User: This nanobody is designed against a DUF2199 domain-containing protein from Actinomycetes.

Starting design: EVQLVESGGGVVQPGGSLRLSCAASGFPIRHHTLYWYRQAAGIERELIASISIKGVTYYVDSVKGRFTISRDNSENTMYLQMNSLRAEDTGLYYCTAYDIFAALDPNAENYEYWGQGTLVTVSS

Target: MTLLRSADVSAADWVVRSPVPEGRLITLGPAGFAASARLRFVPDPTGPGQEEGDVEVPDDHPSDIAQVRRALHVLAPFTATPGDCWFCAWEGYSDLPLPPGPLVELPTRRYGLFRGTLDAVDTWAADLGAPGTAWPPAFVWPHDRAWCVTSDVDPHWAGIGASAAAIEALLHDTGLDVVPVRPGEVPPTYY

Here is the predicted structure of the unmutated complex.
Amino acid sequence: MTLLRSADVSAADWVVRSPVPEGRLITLGPAGFAASARLRFVPDPTGPGQEEGDVEVPDDHPSDIAQVRRALHVLAPFTATPGDCWFCAWEGYSDLPLPPGPLVELPTRRYGLFRGTLDAVDTWAADLGAPGTAWPPAFVWPHDRAWCVTSDVDPHWAGIGASAAAIEALLHDTGLDVVPVRPGEVPPTYY
Amino acid sequence: EVQLVESGGGVVQPGGSLRLSCAASGFPIRHHTLYWYRQAAGIERELIASISIKGVTYYVDSVKGRFTISRDNSENTMYLQMNSLRAEDTGLYYCTAYDIFAALDPNAENYEYWGQGTLVTVSS
Repeated sequence: MTLLRSADVSAADWVVRSPVPEGRLITLGPAGFAASARLRFVPDPTGPGQEEGDVEVPDDHPSDIAQVRRALHVLAPFTATPGDCWFCAWEGYSDLPLPPGPLVELPTRRYGLFRGTLDAVDTWAADLGAPGTAWPPAFVWPHDRAWCVTSDVDPHWAGIGASAAAIEALLHDTGLDVVPVRPGEVPPTYY
Repeated sequence: EVQLVESGGGVVQPGGSLRLSCAASGFPIRHHTLYWYRQAAGIERELIASISIKGVTYYVDSVKGRFTISRDNSENTMYLQMNSLRAEDTGLYYCTAYDIFAALDPNAENYEYWGQGTLVTVSS
């Protein structure tokens, strides 16, 4: 089970052409899903001026990639194509070396595009030659586009677009801190 | 008034160094991803370096190892240290600030700002 670098980046066109500002696209993901949520890697700030680095978490708090893996496994039954998924790797992570090849291009971000089964997320960092890194894929979606999980370097959360039923499954998973995102809601940020 | 102002451009010999500054006024940069773009004569503007809100840096291959982007949120200023300059580095250098979280607010009007540019000339 191996990630394959795609020479044809057109599979990401539906993301690139999504009619939302780039900042929303790279944090909450493409538009068009029935429901939306955020997976909070750490709790939201409770007041202005708080720093993400000051948040107390247990020593065994799961890494961002570990939390994204769990969320993706919850989402697996909600696609007909879990054997055929797409993964974006941001070229800006110096500890996630990107093999040469075509790039998915947004105005301020460029990504390598990979194809594999959903389970490829379990070995993501090692398959890219950066074992031990905590950086999730920037985007993950199945071929049938039933959902999309989005993670950028700056938010303390990953964005998730999916069916209402898929979002309900995430909200009920006791190992994840998932909150719904309502239309027009501005999520809190540390910055 | 909201603005970004680049400075530090000039004429330098190949192999020389320059440090560009990008000073923001009218808004705090701490909420922004910051970028340097370069435009040579007759060519489209290209991204050359960026620094995220959390300080993660990105460089295009042509400047890796020679250029260093940094930010100082307390001085409301971003920098580009340019070493080992080459003739190909000649161009107009722009800074920009993008508030990726402001784009989540449908009522936000101003989440992207551009400087006017500072000219760098590397001449033999």

How does it sit?

Model: Every structure and binding outcome here is computed, not measured. Numbering runs sequentially along each chain, without an antibody scheme.

In CDR2, S52, I53 and K54 hydrogen-bond to target D154, K54 forms a salt bridge with target E52, and Y58 bonds to target E91 and R110. In CDR1, H31 meets target Y191 and Y35 meets target T108. CDR3 lays Y98, F101 and L104 across target helix and loop surfaces.

User: Call the best design so far the template, and build each candidate on it. Up, down, or flat: how does H31→Y/I53→N/D105→M/Y111→I affect binding?

Model: Far down, by prediction. The candidate has no reliable placement, so its contacts are unknown. Disturbing binder H31 and I53, which both rest on target Y191, may contribute.

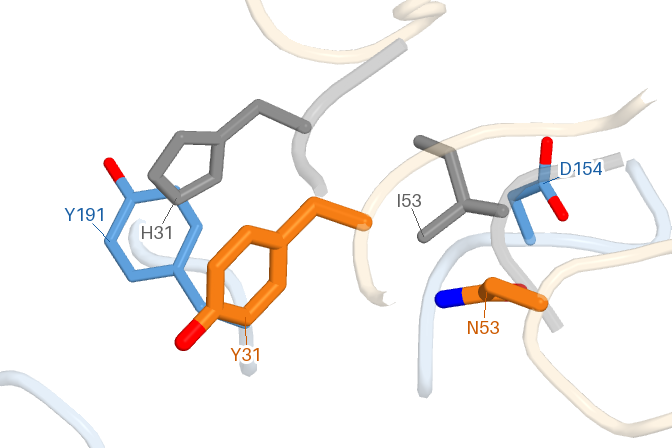
H31→Y/I53→N near target D154 and Y191, with old side chains gray, new ones orange and target residues blue. Here and below, any dashes link polar atoms that lie close in one sampled model; the description keeps to bonds found in a majority of the models.

User: Assume I53→Q/Y98→N/A103→L is introduced. Is binding predicted to drop?

Model: Yes, it's predicted to drop. Binder Q53 still lies against target D154 and Y191 but loses the backbone hydrogen bond. Binder N98 leaves target G23, L103 only grazes that helix, and Y35 loses its bond to target T108.

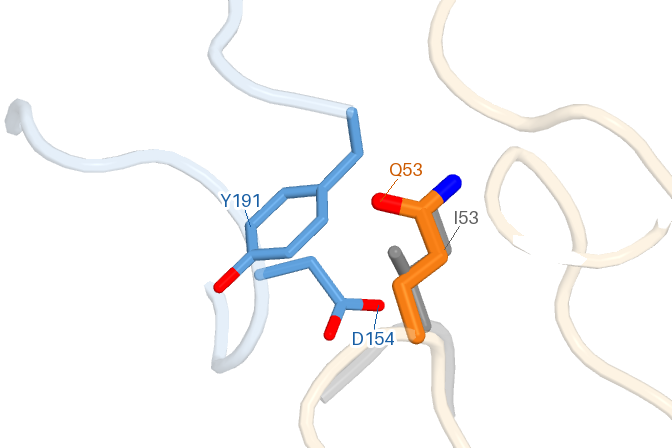
I53→Q beside target D154 and Y191.

User: I'm worried I53→R/Y98→S/I100→Y might wreck binding. Should I be?

Model: Yes, binding is predicted to worsen. Binder Y100 gains a hydrogen bond to target D152 and some helix packing. That apparently cannot offset losses including binder S98 and A103 leaving target G23, and binder L104 leaving target W157.

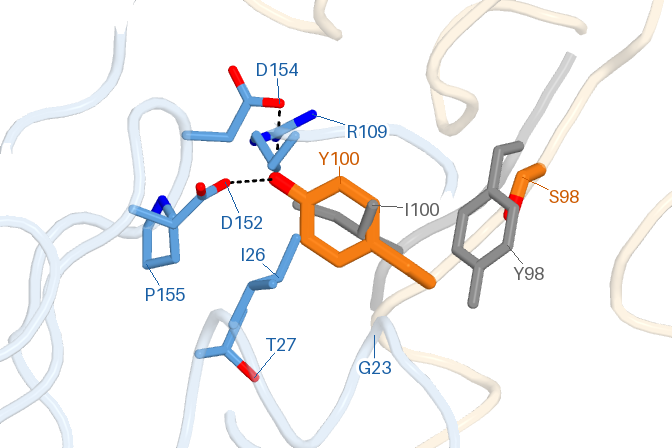
I100→Y/Y98→S near target G23, T27 and D152.

User: Hypothetically, would Y35→T/I53→Y/V56→F/Y58→R make binding worse or better?

Model: Much worse in the prediction, with no dependable pose. Binder Y58 bonds to target R110 in the template, so an arginine there might be repelled, but none of the four changes is isolated.

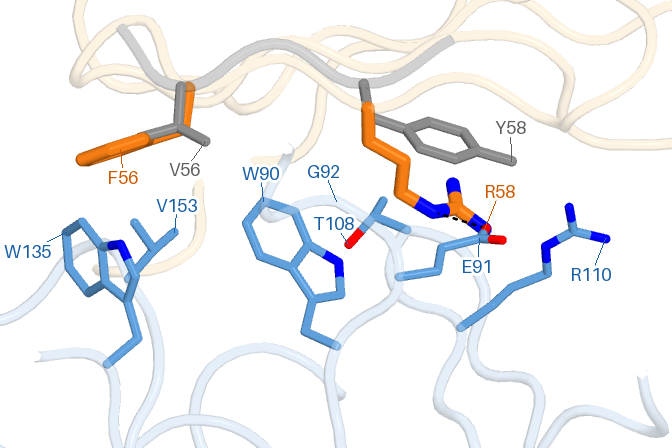
Y58→R/V56→F near target W90, E91, R110 and W135.

User: If the template acquires K54→H/Y58→K/Y98→H/A103→V, which direction does binding move?

Model: Sharply downward, the prediction says, and the placement becomes uncertain. Replacing both the lysine that pairs with target E52 and the tyrosine that bridges target E91 and R110 plausibly loosens CDR2.

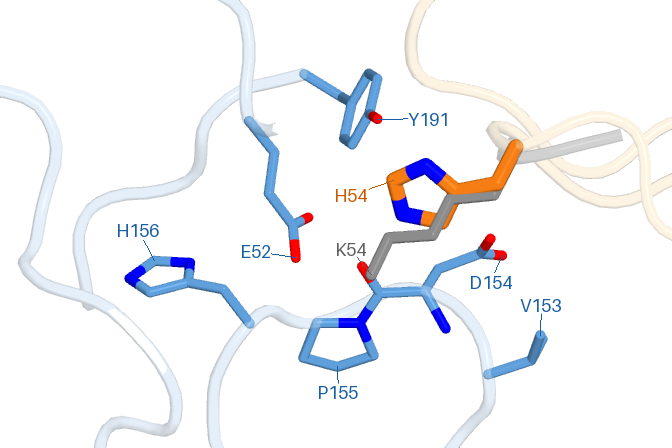
K54→H, laid onto the template's pose, near target E52, V153 and D154.

User: Up, down, or flat for Y98→E/A103→D/L104→F/D105→P?

Model: Predicted far down, with no trustworthy pose. Two acids replace binder residues that lie against target G23, and burying charge there could be costly.

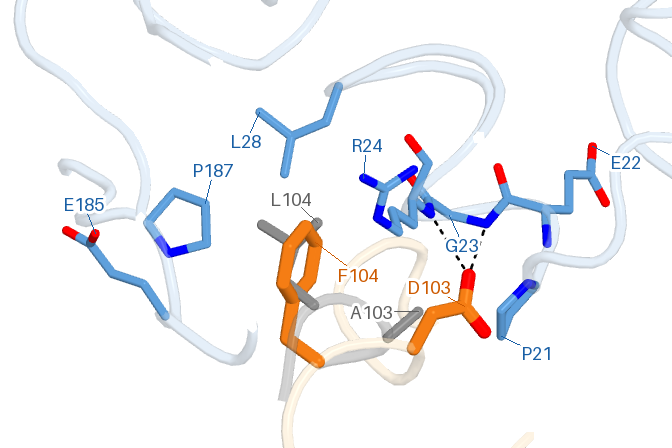
L104→F/A103→D near target G23, R24, L28 and P187.

User: Assume Y35→F/S52→R/L104→Y/D105→S. Is binding predicted to drop?

Model: Yes, a steep drop is predicted, and no clear arrangement emerges. The changes remove the hydroxyls available to target T108 and D154, and arginine may be too large for the serine's place.

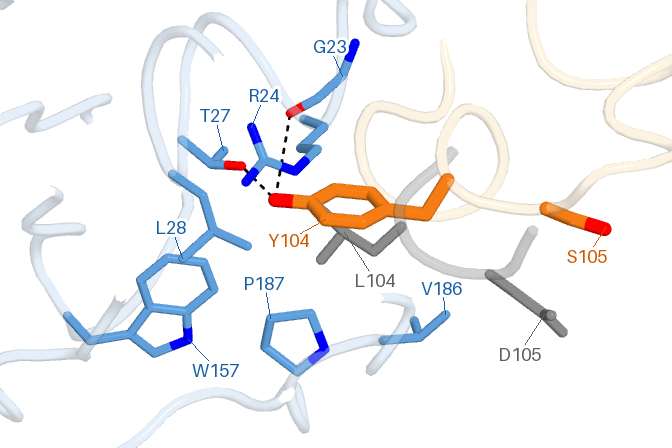
L104→Y/D105→S near target R24, L28, W157 and V186.

User: Should I worry about H31→R alone?

Model: No, predicted binding stays about level. Binder R31 trades a hydrogen bond to the target Y191 backbone for one to target T189, still leaning on Y191. The exchange looks even, and the starting design remains the template.

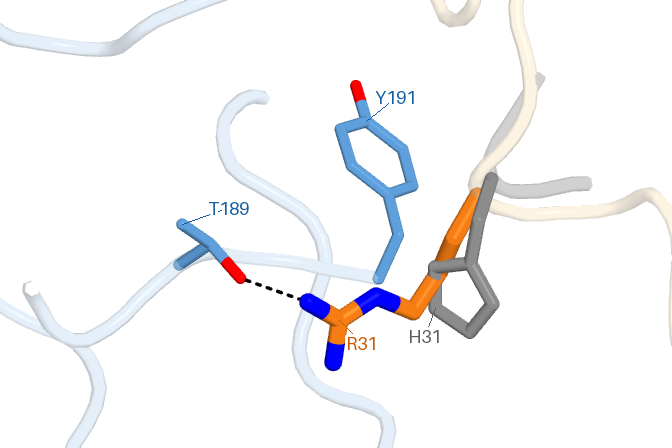
H31→R beside target T189 and Y191.

User: Would T57→E/L104→F/D105→P make binding worse or better?

Model: Worse, as modelled. Binder F104 reaches target G23 and V186 but loses target W157, suggesting that a flat ring fits less well than branched leucine. Binder P105 also loosens from target V186, while position 57 still only skims target G92.

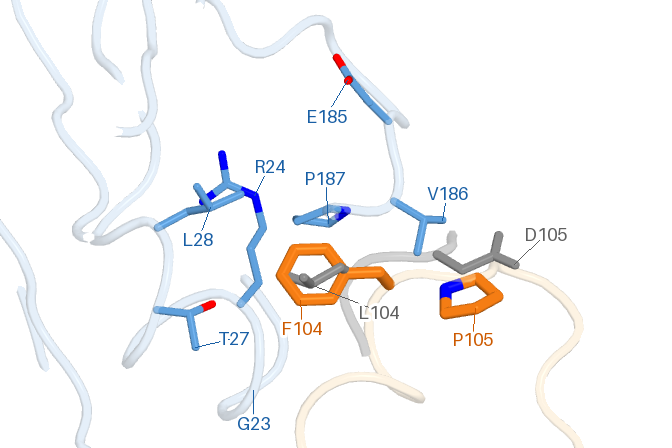
L104→F/D105→P near target G23, R24, L28, V186 and P187.

User: If the template acquires T33→I, where does binding move?

Model: Upward, by prediction, and this becomes the template. Either side chain only brushes target R109 and D154, so direct contacts don't explain it. Binder I100 now settles against target I26 and T27, and framework L47 against target T108, suggesting better seating overall.

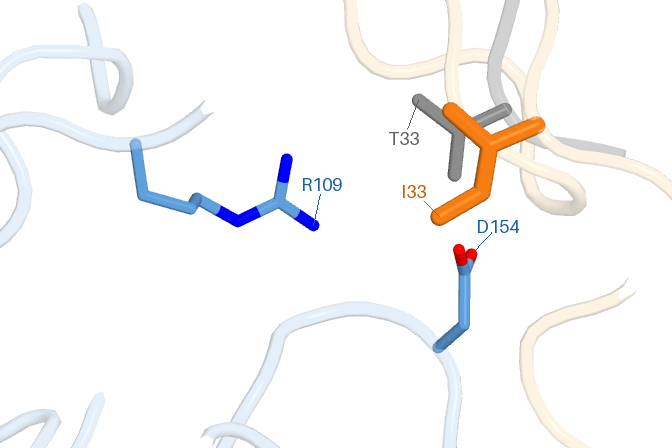
T33→I near target R109 and D154.

User: Up, down, or flat for H32→F/T57→K/Y98→N?

Model: Predicted up, and all three carry forward. The contacts offer little explanation: binder position 32 has no steady partner, 57 stays marginal, and N98 gives up tyrosine's packing and hydrogen bond at target G23, though binder A103 returns to that glycine.

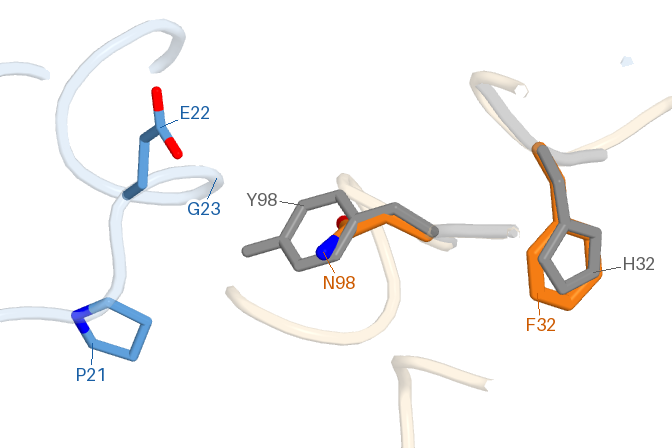
Y98→N/H32→F with target P21, E22 and G23.

User: Assume Y35→W/K57→H/F101→T. Is a drop predicted?

Model: Yes, a large predicted drop. Binder F101 covers target P155, W157 and T189, whereas the small threonine hardly reaches the surface. Binder W35 also lacks tyrosine's hydrogen bond to target T108. Either loss could matter.

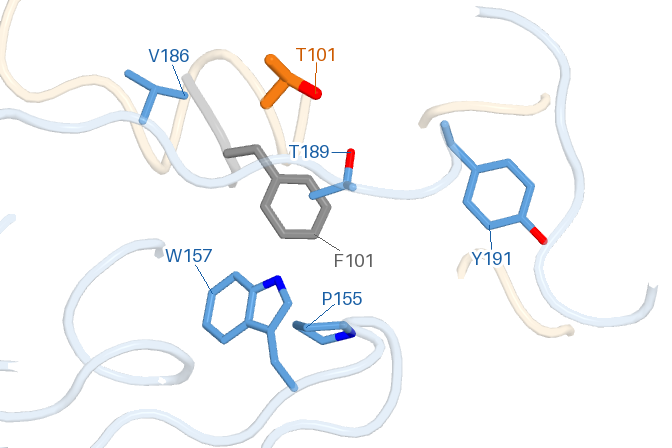
F101→T near target P155, W157 and T189.

User: I'm worried about R30→N/Y35→F/K54→P/D105→R. Should I be?

Model: Yes, binding is predicted to worsen greatly. In this template, binder R30 and K54 form salt bridges with target E51 and E52, and both vanish. Proline has no backbone NH to offer target D154, and binder S52 loses its bond there too. Binder F35 keeps only packing against target T108.

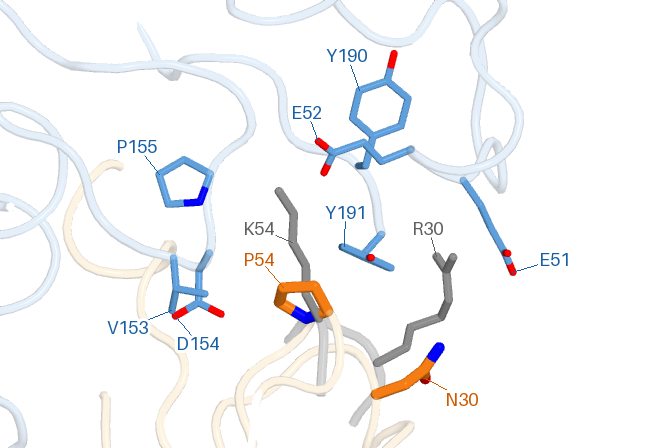
K54→P/R30→N near target E51, E52, D154 and Y191.

User: If the template takes N98→Y, which way does binding move?

Model: Probably nowhere; the prediction is flat, so N98 stays. Tyrosine regains its packing and hydrogen bond at target G23, yet these seem dispensable here. The earlier gain therefore more likely comes from H32→F, T57→K or both.

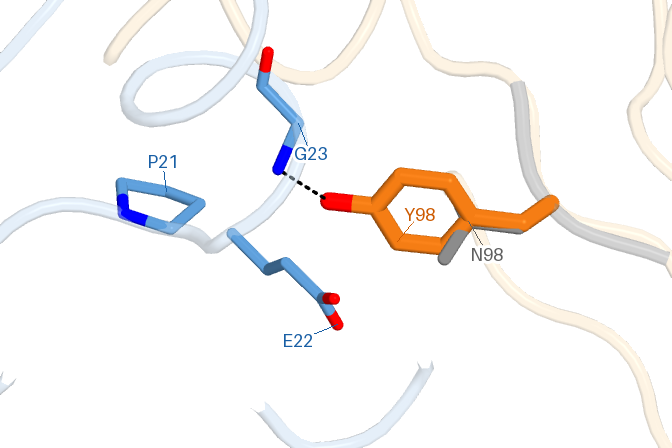
N98→Y near target P21, E22 and G23.

User: Up, down, or flat for K54→N?

Model: Down, by prediction. Asparagine keeps hydrogen bonds to target V153 and D154, but loses the salt bridge to target E52, the bond to D154's backbone and the packing against D154 and Y191. This lone change suggests that lysine's length and positive charge suit the acidic patch.

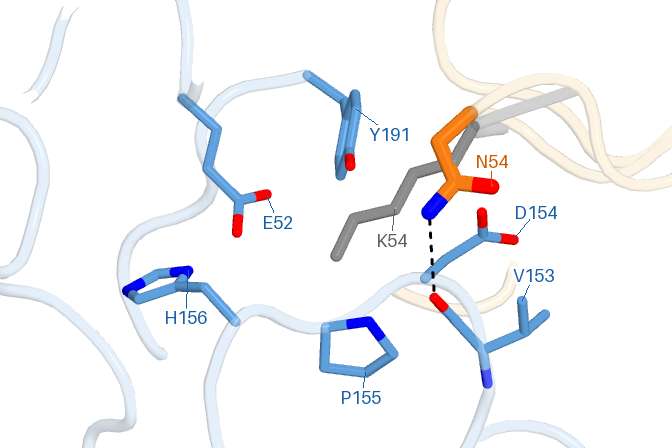
K54→N near target E52, V153, D154 and Y191.

User: Assume H31→L. Is binding predicted to drop?

Model: No, it's predicted to stay level, and the template is unchanged. Leucine rests against target Y191 without histidine's bond to its backbone, so packing seems sufficient here.

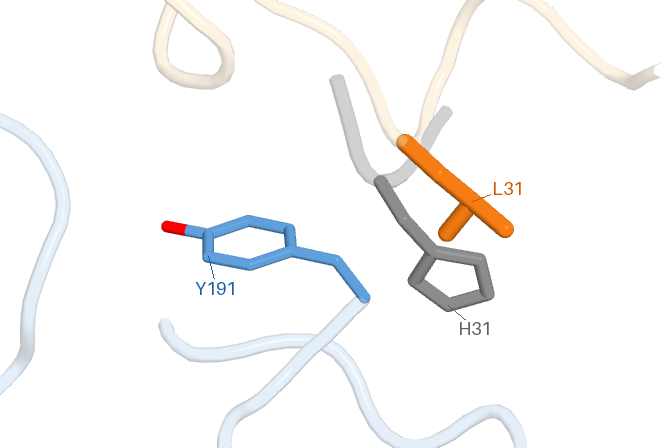
H31→L beside target Y191.

User: Might H31→R/A103→S/N107→D/N110→D wreck binding?

Model: No, it's predicted to enhance it, and all four are kept. Binder R31 stays against target Y191 without the hydrogen bond, S103 loosens from target G23, and positions 107 and 110 still have no steady partner. The benefit may be indirect, since binder I100 regains target I26 and T27 and binder F101 regains target D154. No single change can be credited.

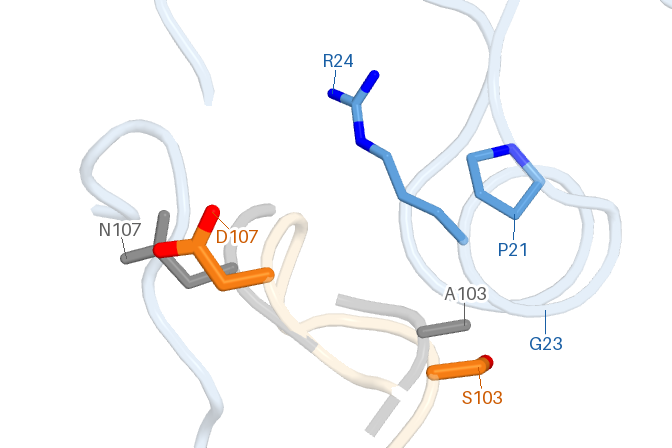
A103→S/N107→D with target P21, G23 and R24.

User: Which design comes out best overall?

Model: The best is this one: EVQLVESGGGVVQPGGSLRLSCAASGFPIRRFILYWYRQAAGIERELIASISIKGVKYYVDSVKGRFTISRDNSENTMYLQMNSLRAEDTGLYYCTANDIFASLDPDAEDYEYWGQGTLVTVSS

It carries H31→R/H32→F/T33→I/T57→K/Y98→N/A103→S/N107→D/N110→D. It is predicted to bind far better than the start, with a confidently modelled interface.

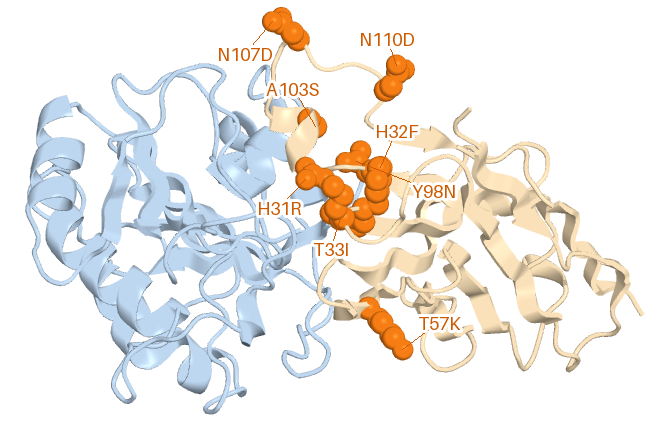
The whole final complex, with the target pale blue, the binder pale orange and side chains that differ from the start as orange spheres.

User: What does this target want from a binder?

Model: The predictions favor a CDR2 that surrounds target D154 with hydrogen bonds, from a small S52 and the backbones of I53 and K54. Binder position 54 is best served by a long, positive side chain reaching target E52. Nearby, binder V56 supplies nonpolar packing against target W90 and V153, Y58 bonds to target E91 and R110, and Y35 and L47 cover target T108.

In CDR3 they favor hydrophobic side chains: I100 against the target helix, aromatic F101 over target P155 and W157, and branched L104 among target R24, L28, W157 and P187. Binder position 31 accepts histidine, arginine or leucine, and 98 accepts tyrosine or asparagine.

The predicted gains come from changes around this core, with only T33→I shown to help alone. The clearest thing to avoid is giving up binder K54. Candidates that replace binder Y35, I53 or Y58, shrink F101 or put a ring at 104 also fare worse, though always alongside other changes, so those warnings are less certain.